A loop tryptophan, large and aromatic, is the most distinctive feature of the site studied here, on the Aip3p/Bud6 N-terminal domain-containing protein from Agaricomycetidae. Around it lie helices that offer arginines and lysines alongside hydrophobic side chains. Every structure and every effect on binding described below is the output of a prediction model; none has been measured in a laboratory.

Target sequence: MHSQPFSHMNHTQTNGWKRQPPRSAGDVPTTVKNLLVATKQLQEVLGLWSVHQASETEVSNTYVTVGTEFNTAVEAFAHHKINLSEVHSVPKDLRNVLEQCLGEDPSPRTLAIYMPEVRQILRTLLQGLRSKQEAWRAVTVRRNVF
Starting binder sequence: MSEEEEEFLFNILYPWLALLAEEMSFEEVKEEVERYVREVASGEDYERLMEIADKALEIIKKIMEERERQ

A model of the two together, with the target as the first chain:
Amino acid sequence: MHSQPFSHMNHTQTNGWKRQPPRSAGDVPTTVKNLLVATKQLQEVLGLWSVHQASETEVSNTYVTVGTEFNTAVEAFAHHKINLSEVHSVPKDLRNVLEQCLGEDPSPRTLAIYMPEVRQILRTLLQGLRSKQEAWRAVTVRRNVF
Amino acid sequence: MSEEEEEFLFNILYPWLALLAEEMSFEEVKEEVERYVREVASGEDYERLMEIADKALEIIKKIMEERERQ
């Protein structure tokens, strides 16, 4: 019963924790949110694929969205001269595990084999993004006058 | 903390805690985030960091409770 990913995350307290257009060039918080929303969607669509409620094409399209949002986040950080080189392999690693998973018949058993690696790749991404907190604080301090 | 720094932190913490919640009890998730805040806080922003973390934890708690009712 706990195989469903973040499907109830649209609680009132998150107030639209969903994709939104970046507010400006270098809008790091928004691009990070958009990327992580896309990874949530990827986990959800993999779950649907495993029970024949989403096609391989729908999974692939969601992966493409993750890649697009990743590049957009990289550009937003680069606007502030912060690189994400620690996580540069994440899109490739994710593609590789997805190709392996989708090469097998859809089933909860197949998904259980590959989902731990998907989660580990996402943990690596999150750790890399978390490591940029100090750099981002320095940017926001320079921009916010107090 | 600036509003942009707070947005960044919440946008990272929420998905991280949700991933932990797939493998841990709520109390274990709470312990992990408290450890994280202690590691990254300077003395003067600990309370604010915990407020942001508590916001994410409250959402995760409600999600986990909803799943148990189903």

The tryptophan is Trp17 of the target. The binder is a 70-residue minibinder with three helices, and helix 1 supplies most of its contacts. In the starting model, binder Phe10 packs on Trp17, binder Phe8 sits among target Val28, Pro29, Val32 and Phe77, and binder Glu23 forms a salt bridge with target Arg123. Each design below is compared with the best one so far, called the baseline.

## Design 1: L9I + E22H

This pair of helix 1 mutations brings a large predicted loss, so the starting design remains the baseline. There, binder Leu9 only grazes target Gln133, and binder Glu22 lies lightly against Gln4, Pro5 and Arg119. With the mutations, the model cannot place the binder reliably, which leaves no new contacts to read. The old ones are too slight to explain so large an effect.

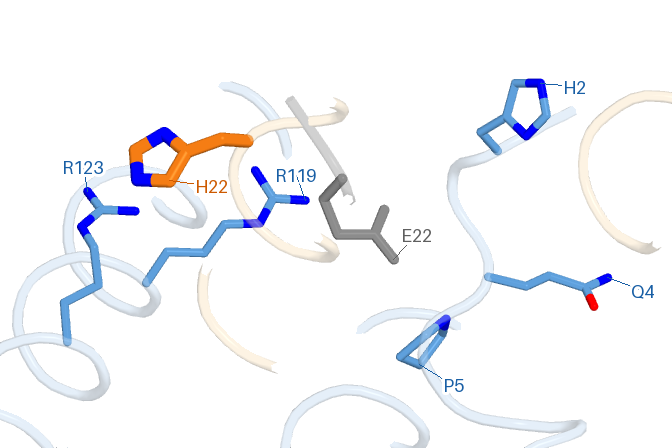
E22H laid onto the earlier design's pose, with the old side chain gray, the new one orange and target residues His2, Gln4, Pro5, Arg119 and Arg123 blue. The close-ups each come from a single predicted structure, whose polar contacts are dashed; the description keeps to bonds found in a majority of the models.

## Design 2: N11S + E22H + V40D

Together these mutations are predicted to be very harmful, and the baseline is unchanged. Binder Asn11, on helix 1, hydrogen-bonds to target Trp17 and to the backbone of Pro29, and packs on Lys33. Glu22 and Val40, the latter on helix 2, make only light contacts. Serine is shorter than asparagine and may reach less, but no trustworthy pose emerges, and the three effects cannot be separated.

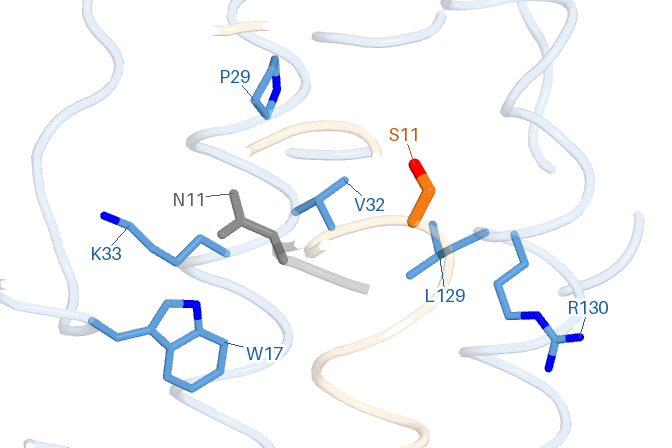
N11S laid onto the earlier design's pose, near target Trp17, Pro29, Val32, Lys33, Leu129 and Arg130.

## Design 3: E7S + F8V + E22R

A large reduction in affinity is expected from this trio, and the baseline stays. Binder Glu7 forms a salt bridge with target Arg23 and touches Pro29. Its neighbor Phe8 packs on Val28, Pro29, Val32, Phe77, Lys132, Gln133 and Trp136. The mutated binder has no dependable pose. One plausible reason is that valine is too small to replace phenylalanine in this hydrophobic cluster, though the other two mutations may contribute.

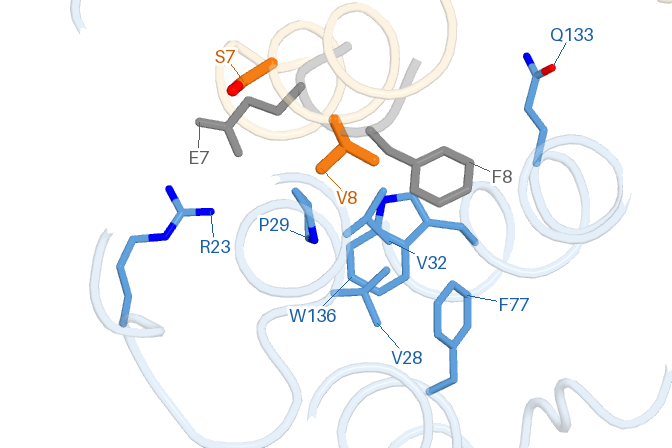
F8V and E7S laid onto the earlier design's pose, around target Arg23, Val28, Pro29, Val32, Phe77, Gln133 and Trp136.

## Design 4: E5L + N11S + E58K

The predicted loss is again large, and the baseline does not move. On helix 1, binder Glu5 pairs its negative charge with target Arg137, while Asn11 bonds to Trp17 and the Pro29 backbone. Glu58, on helix 3, has no steady contact with the target. The model gives no reliable placement for the new side chains. Leucine cannot form the salt bridge to Arg137, which may be part of the cause.

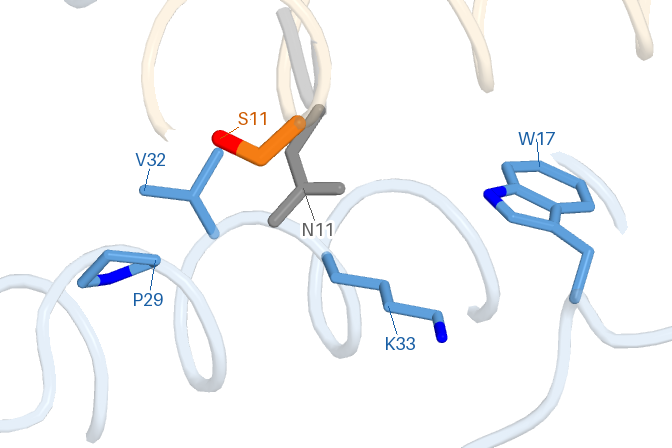
N11S beside target Trp17, Pro29, Val32 and Lys33.

## Design 5: L9I + N11S + P15S

These three helix 1 mutations are predicted to be helpful, a plain gain, and the design becomes the baseline. Ile9 now packs on target Gln133. Ser11 keeps the hydrogen bond to Trp17 and the contact with Lys33, and packs on Trp17 as well, but gives up the Pro29 backbone. Ser15 still packs on Leu36 and Leu126, though no longer on Trp17.

The pose shifts too. Binder Glu4 exchanges its backbone hydrogen bond to Trp136 and its salt bridge with Arg143 for a salt bridge with Arg23. Glu7 adds one with Lys33, Glu5 reaches Trp136, and Phe8 leaves Lys132. The smaller side chains at 11 and 15 may let helix 1 settle differently, but the credit belongs to the set.

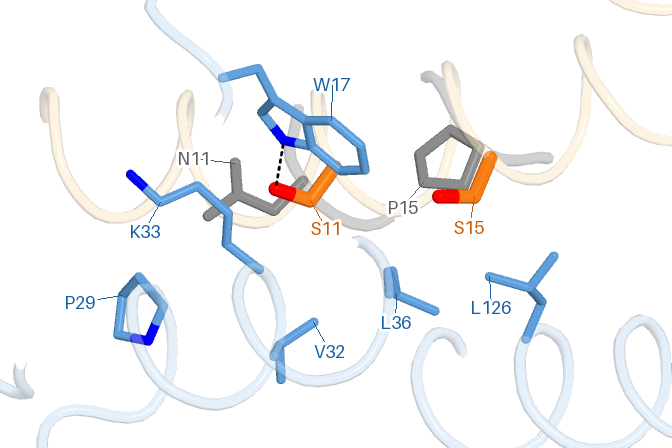
N11S and P15S against target Trp17, Pro29, Val32, Lys33, Leu36 and Leu126.

## Design 6: E23G + I59V

Affinity is expected to fall sharply, and the baseline is kept. In the baseline, binder Glu23 near the end of helix 1 forms a salt bridge with target Arg119; glycine has no side chain to do so. On helix 3, Val59 loses the contact Ile59 makes with Gln13, and Tyr14 no longer packs on Lys40. The missing negative charge beside the arginines is a likely contributor, although the two mutations are not tested apart.

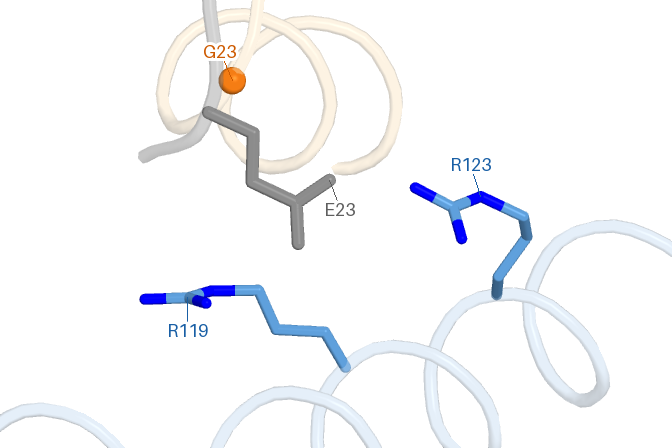
E23G near target Arg119 and Arg123.

## Design 7: F10Y + E22H + Y36R

For this combination the model gives a large predicted loss, leaving the baseline in place. Before mutation, binder Phe10 packs on target Trp17, Glu22 on Arg119, and Tyr36 of helix 2 on Arg130. Afterward, the binder's position is too uncertain to interpret. These old contacts do not show which mutation matters, or why the set does so poorly.

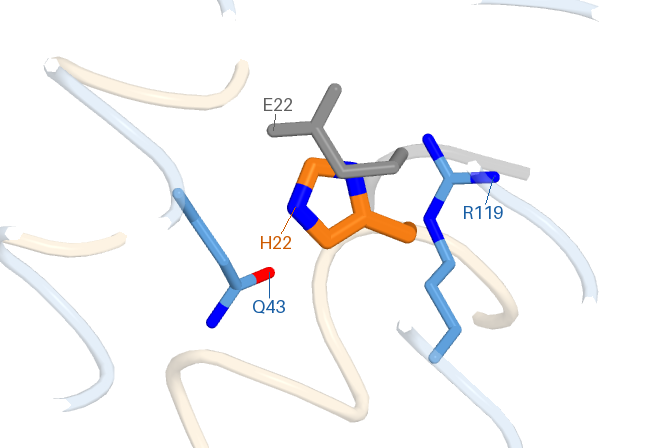
E22H beside target Gln43 and Arg119.

## Design 8: E22H + I63E

This pair yields a plain predicted gain and supplies the new baseline. Binder His22 hydrogen-bonds to target Arg119 while still packing on it. On helix 3, Glu63 gives up Ile63's contact with Gln13 and forms a salt bridge with Lys40. Binder Tyr14 also gains a hydrogen bond to Lys40, whereas Glu23 loses its salt bridge with Arg119. Placing a negative charge near Lys40 probably helps, but the two mutations share the result.

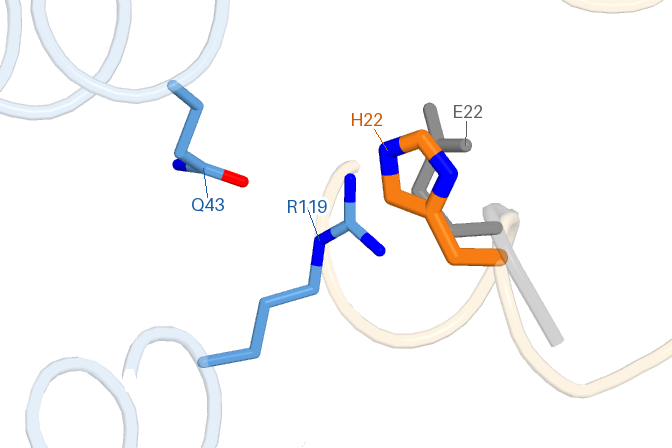
E22H beside target Gln43 and Arg119.

## Design 9: F10Y + K55R

Both mutations together are predicted to be harmless: affinity is about the same, and the baseline stands. Tyr10 packs on target Trp17 just as Phe10 does, probably because both are aromatic. On helix 3, residue 55 lacks a steady target contact as either lysine or arginine. Nearby, binder Ile59 loses its contact with Gln13, at no evident cost.

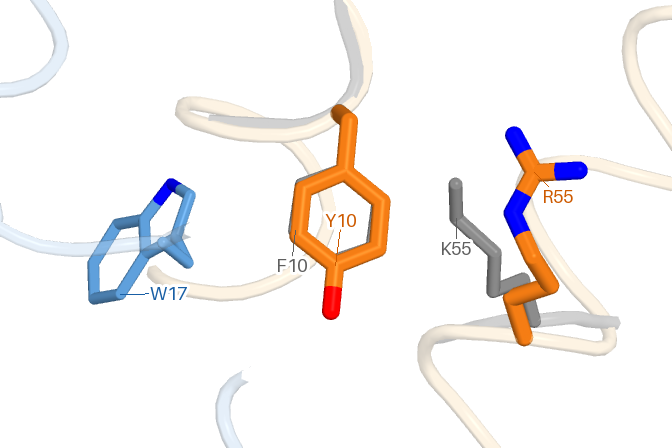
F10Y and K55R, with target Trp17 drawn.

## Design 10: I12V + Y36R + I59R

No real change in affinity is predicted, and the baseline carries on. Binder Ile12 packs on target Val32, Leu129 and Arg130; Val12 touches that area only lightly. Arg36 places a positive charge close to Arg130, where Tyr36 had packed. Arg59 exchanges contacts with Gln13 and Thr14 for a hydrogen bond to the backbone of Asn15. Phe8 gains Leu129, while Tyr14 loses its hydrogen bond to Lys40. Small gains and losses may simply offset each other.

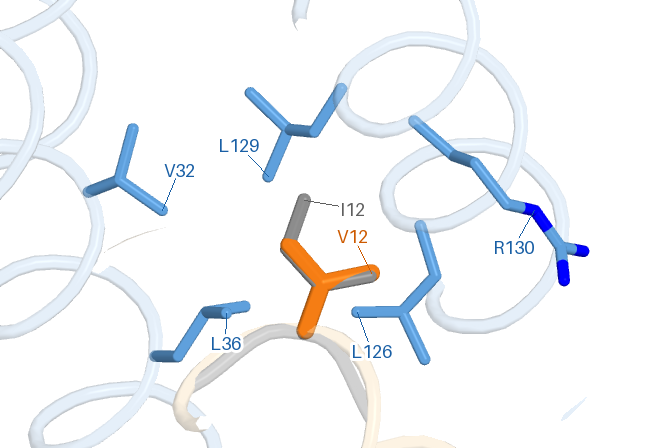
I12V among target Val32, Leu36, Leu126, Leu129 and Arg130.

## Design 11: L19V + Y36E

The pair is predicted to be very harmful, so the baseline holds. Binder Leu19 packs on target Arg119, Leu122, Arg123 and Leu126, but Val19 keeps only the two arginines. Glu36 does form a salt bridge with Arg130. The pose shifts, however: Glu7 loses its salt bridges with Arg23 and Lys33, and Glu5 leaves Trp136. New contacts from Glu4 to Pro29 and Trp16 to Leu126 do not make up for this. Valine's smaller size may weaken the hydrophobic contact, though the pair cannot be untangled.

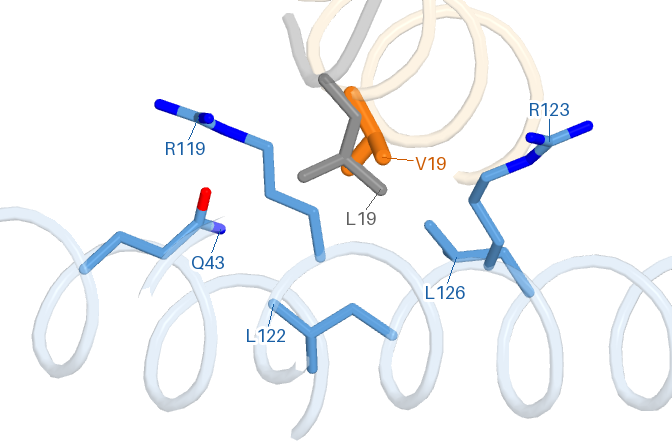
L19V near target Gln43, Arg119, Leu122, Arg123 and Leu126.

## Design 12: E7D + I12L + Y36F

Here a plain predicted loss follows, and the baseline is retained. Binder Glu7 bridges target Arg23 and Lys33 and packs on Pro29; Asp7 has no steady contact. Leu12 exchanges Val32 for Gln133, and Phe36 still packs on Arg130. Trp16 gains Arg123 and Leu126, while Ile9 loses Gln133 and Tyr14 its hydrogen bond to Lys40. Aspartate has the same charge as glutamate but is shorter, which may explain the lost salt bridges.

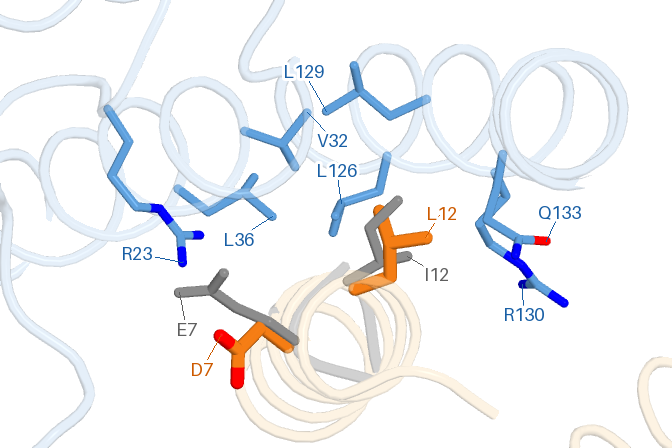
I12L and E7D near target Arg23, Val32, Leu36, Leu126, Leu129, Arg130 and Gln133.

## Design 13: Y14E + E66Q

These mutations are expected to reduce affinity plainly, and the baseline remains. Binder Tyr14 packs on target Trp17 and Lys40 and hydrogen-bonds to Lys40. Glu14 forms a salt bridge with Lys40 but loses Trp17. Residue 66, on helix 3, has no steady contact before or after. Elsewhere, Glu5 loses Trp136, Glu7 loses Lys33 and Phe8 loses Pro29, while Glu4 gains Pro29 and Arg143. Glutamate supplies charge for the lysine but no aromatic ring for the tryptophan, a probable part of the loss.

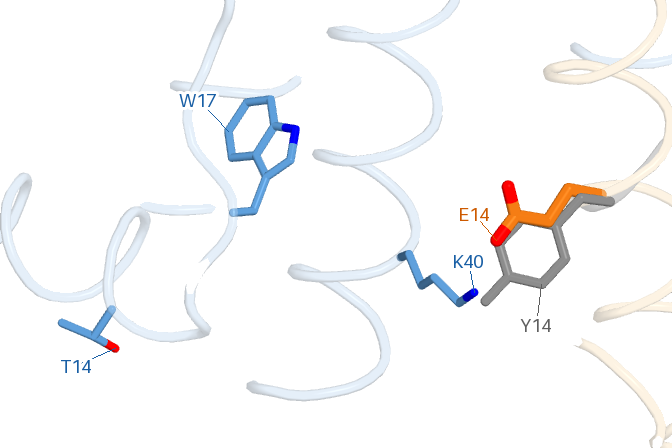
Y14E beside target Thr14, Trp17 and Lys40.

## Design 14: Y36R + K55R

The predicted affinity is essentially unchanged, and so is the baseline. Binder Tyr36 packs on target Arg130, whereas Arg36 brings a like charge close to it. Residue 55 makes no steady contact in either form. Like charges would normally disfavor each other, so the even result suggests that this edge of the interface contributes little.

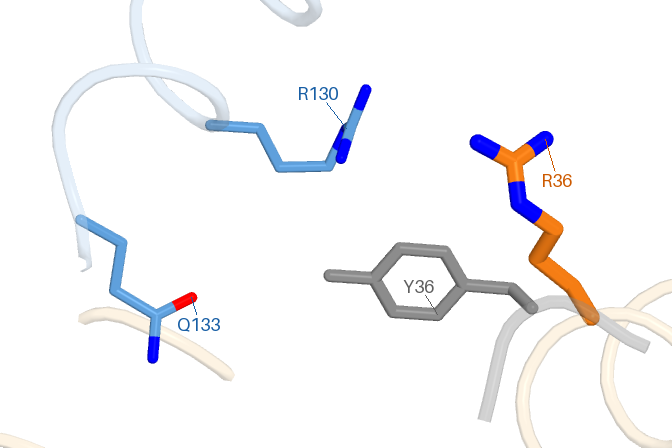
Y36R near target Arg130 and Gln133.

## Design 15: Y36R + I59R

Once more the mutations are predicted to be harmless, with no reason to replace the baseline. This time Arg36 has no steady target contact. Arg59 gives up Gln13 and Thr14 and only brushes Gly16 and Trp17. Binder Tyr14 loses both its packing on Lys40 and its hydrogen bond to it. The contacts alone would suggest a loss; why none is predicted is unclear.

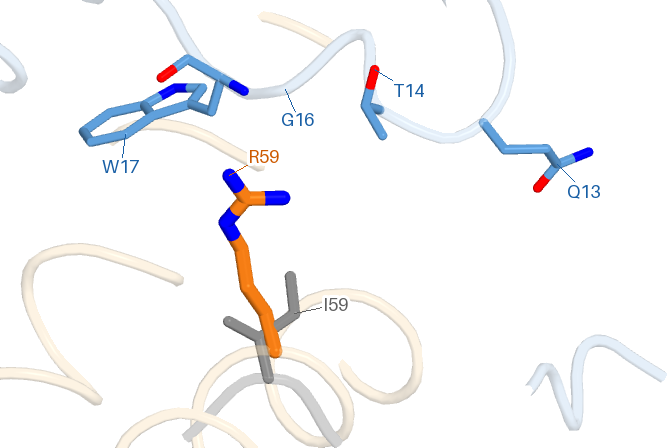
I59R near target Gln13, Thr14, Gly16 and Trp17.

## Design 16: F8E + E23D + I59L

The outcome is a large predicted loss, and the baseline survives. Binder Phe8 packs on target Val28, Pro29, Val32, Phe77 and Gln133, Glu23 forms a salt bridge with Arg123, and Ile59 rests on Gln13 and Thr14. No convincing pose remains after mutation. A charged glutamate is poorly suited to the hydrophobic surroundings of position 8, a likely but unisolated cause.

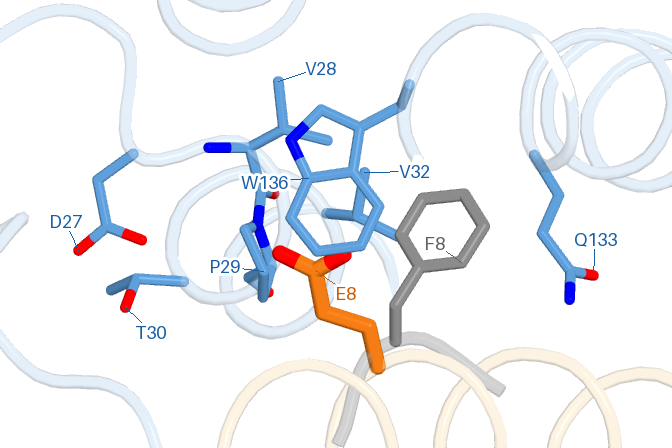
F8E laid onto the earlier design's pose, near target Asp27, Val28, Pro29, Thr30, Val32, Gln133 and Trp136.

## Design 17: F10Y + V33A + Y36R

Predicted affinity stays level, and the baseline is not replaced. Tyr10 keeps the aromatic contact with target Trp17. Residue 33, on helix 2, has no steady contact as valine or alanine. Arg36 still packs on Arg130 despite the like charge, and binder Trp16 gains Leu126 and Gln127. Preserved aromatic packing at position 10 fits the even result.

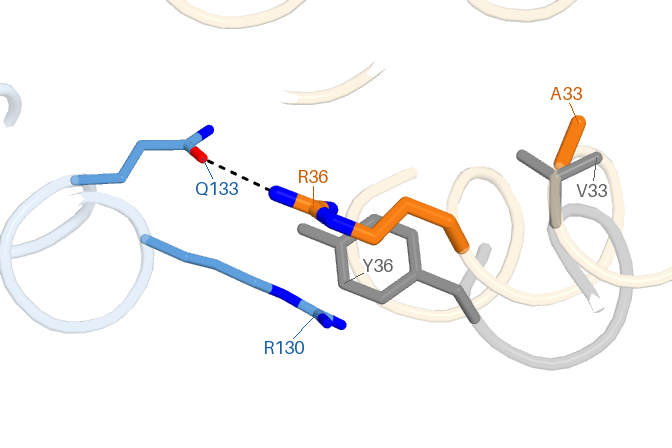
Y36R and V33A, with target Arg130 and Gln133 drawn.

## The best design

The best design overall is Design 8, which carries L9I + N11S + P15S + E22H + I63E. It shows a large predicted gain over the starting design, with a confidently modelled interface.

Final binder sequence: MSEEEEEFIFSILYSWLALLAHEMSFEEVKEEVERYVREVASGEDYERLMEIADKALEIIKKEMEERERQ

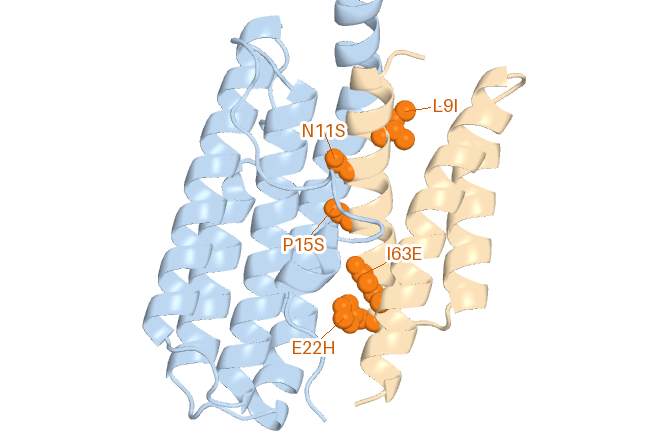
The whole final complex, with the target pale blue, the binder pale orange and the side chains changed from the start shown as orange spheres.

## What this target wants from a binder

The predictions favor a helix that combines hydrophobic and aromatic side chains with well-placed negative charges. Position 8 calls for a large hydrophobic residue, phenylalanine here, among target Val28, Pro29, Val32 and Phe77; both designs that replace it fare much worse. Position 10 accepts phenylalanine or tyrosine against Trp17, and tyrosine at 14 serves both Trp17 and Lys40. Leucine at 19 suits Leu122 and Leu126.

Negative charge belongs opposite the target's basic residues: glutamate at 5 for Arg137, at 7 for Arg23 and Lys33, at 23 for Arg123, and at 63 for Lys40. At position 7, even the shorter aspartate loses its contacts. Serines at 11 and 15 and histidine at 22 belong to the best design, yet N11S and E22H also appear in designs with large predicted losses, so their value may depend on what surrounds them.

Positions 36 and 59 are more forgiving, each accepting arginine without a predicted penalty. What to avoid is shrinking or charging position 8, trading Tyr14 for a charge alone, and removing the acids that face arginine and lysine. Because every design combines mutations, these remain leanings of the model rather than isolated effects.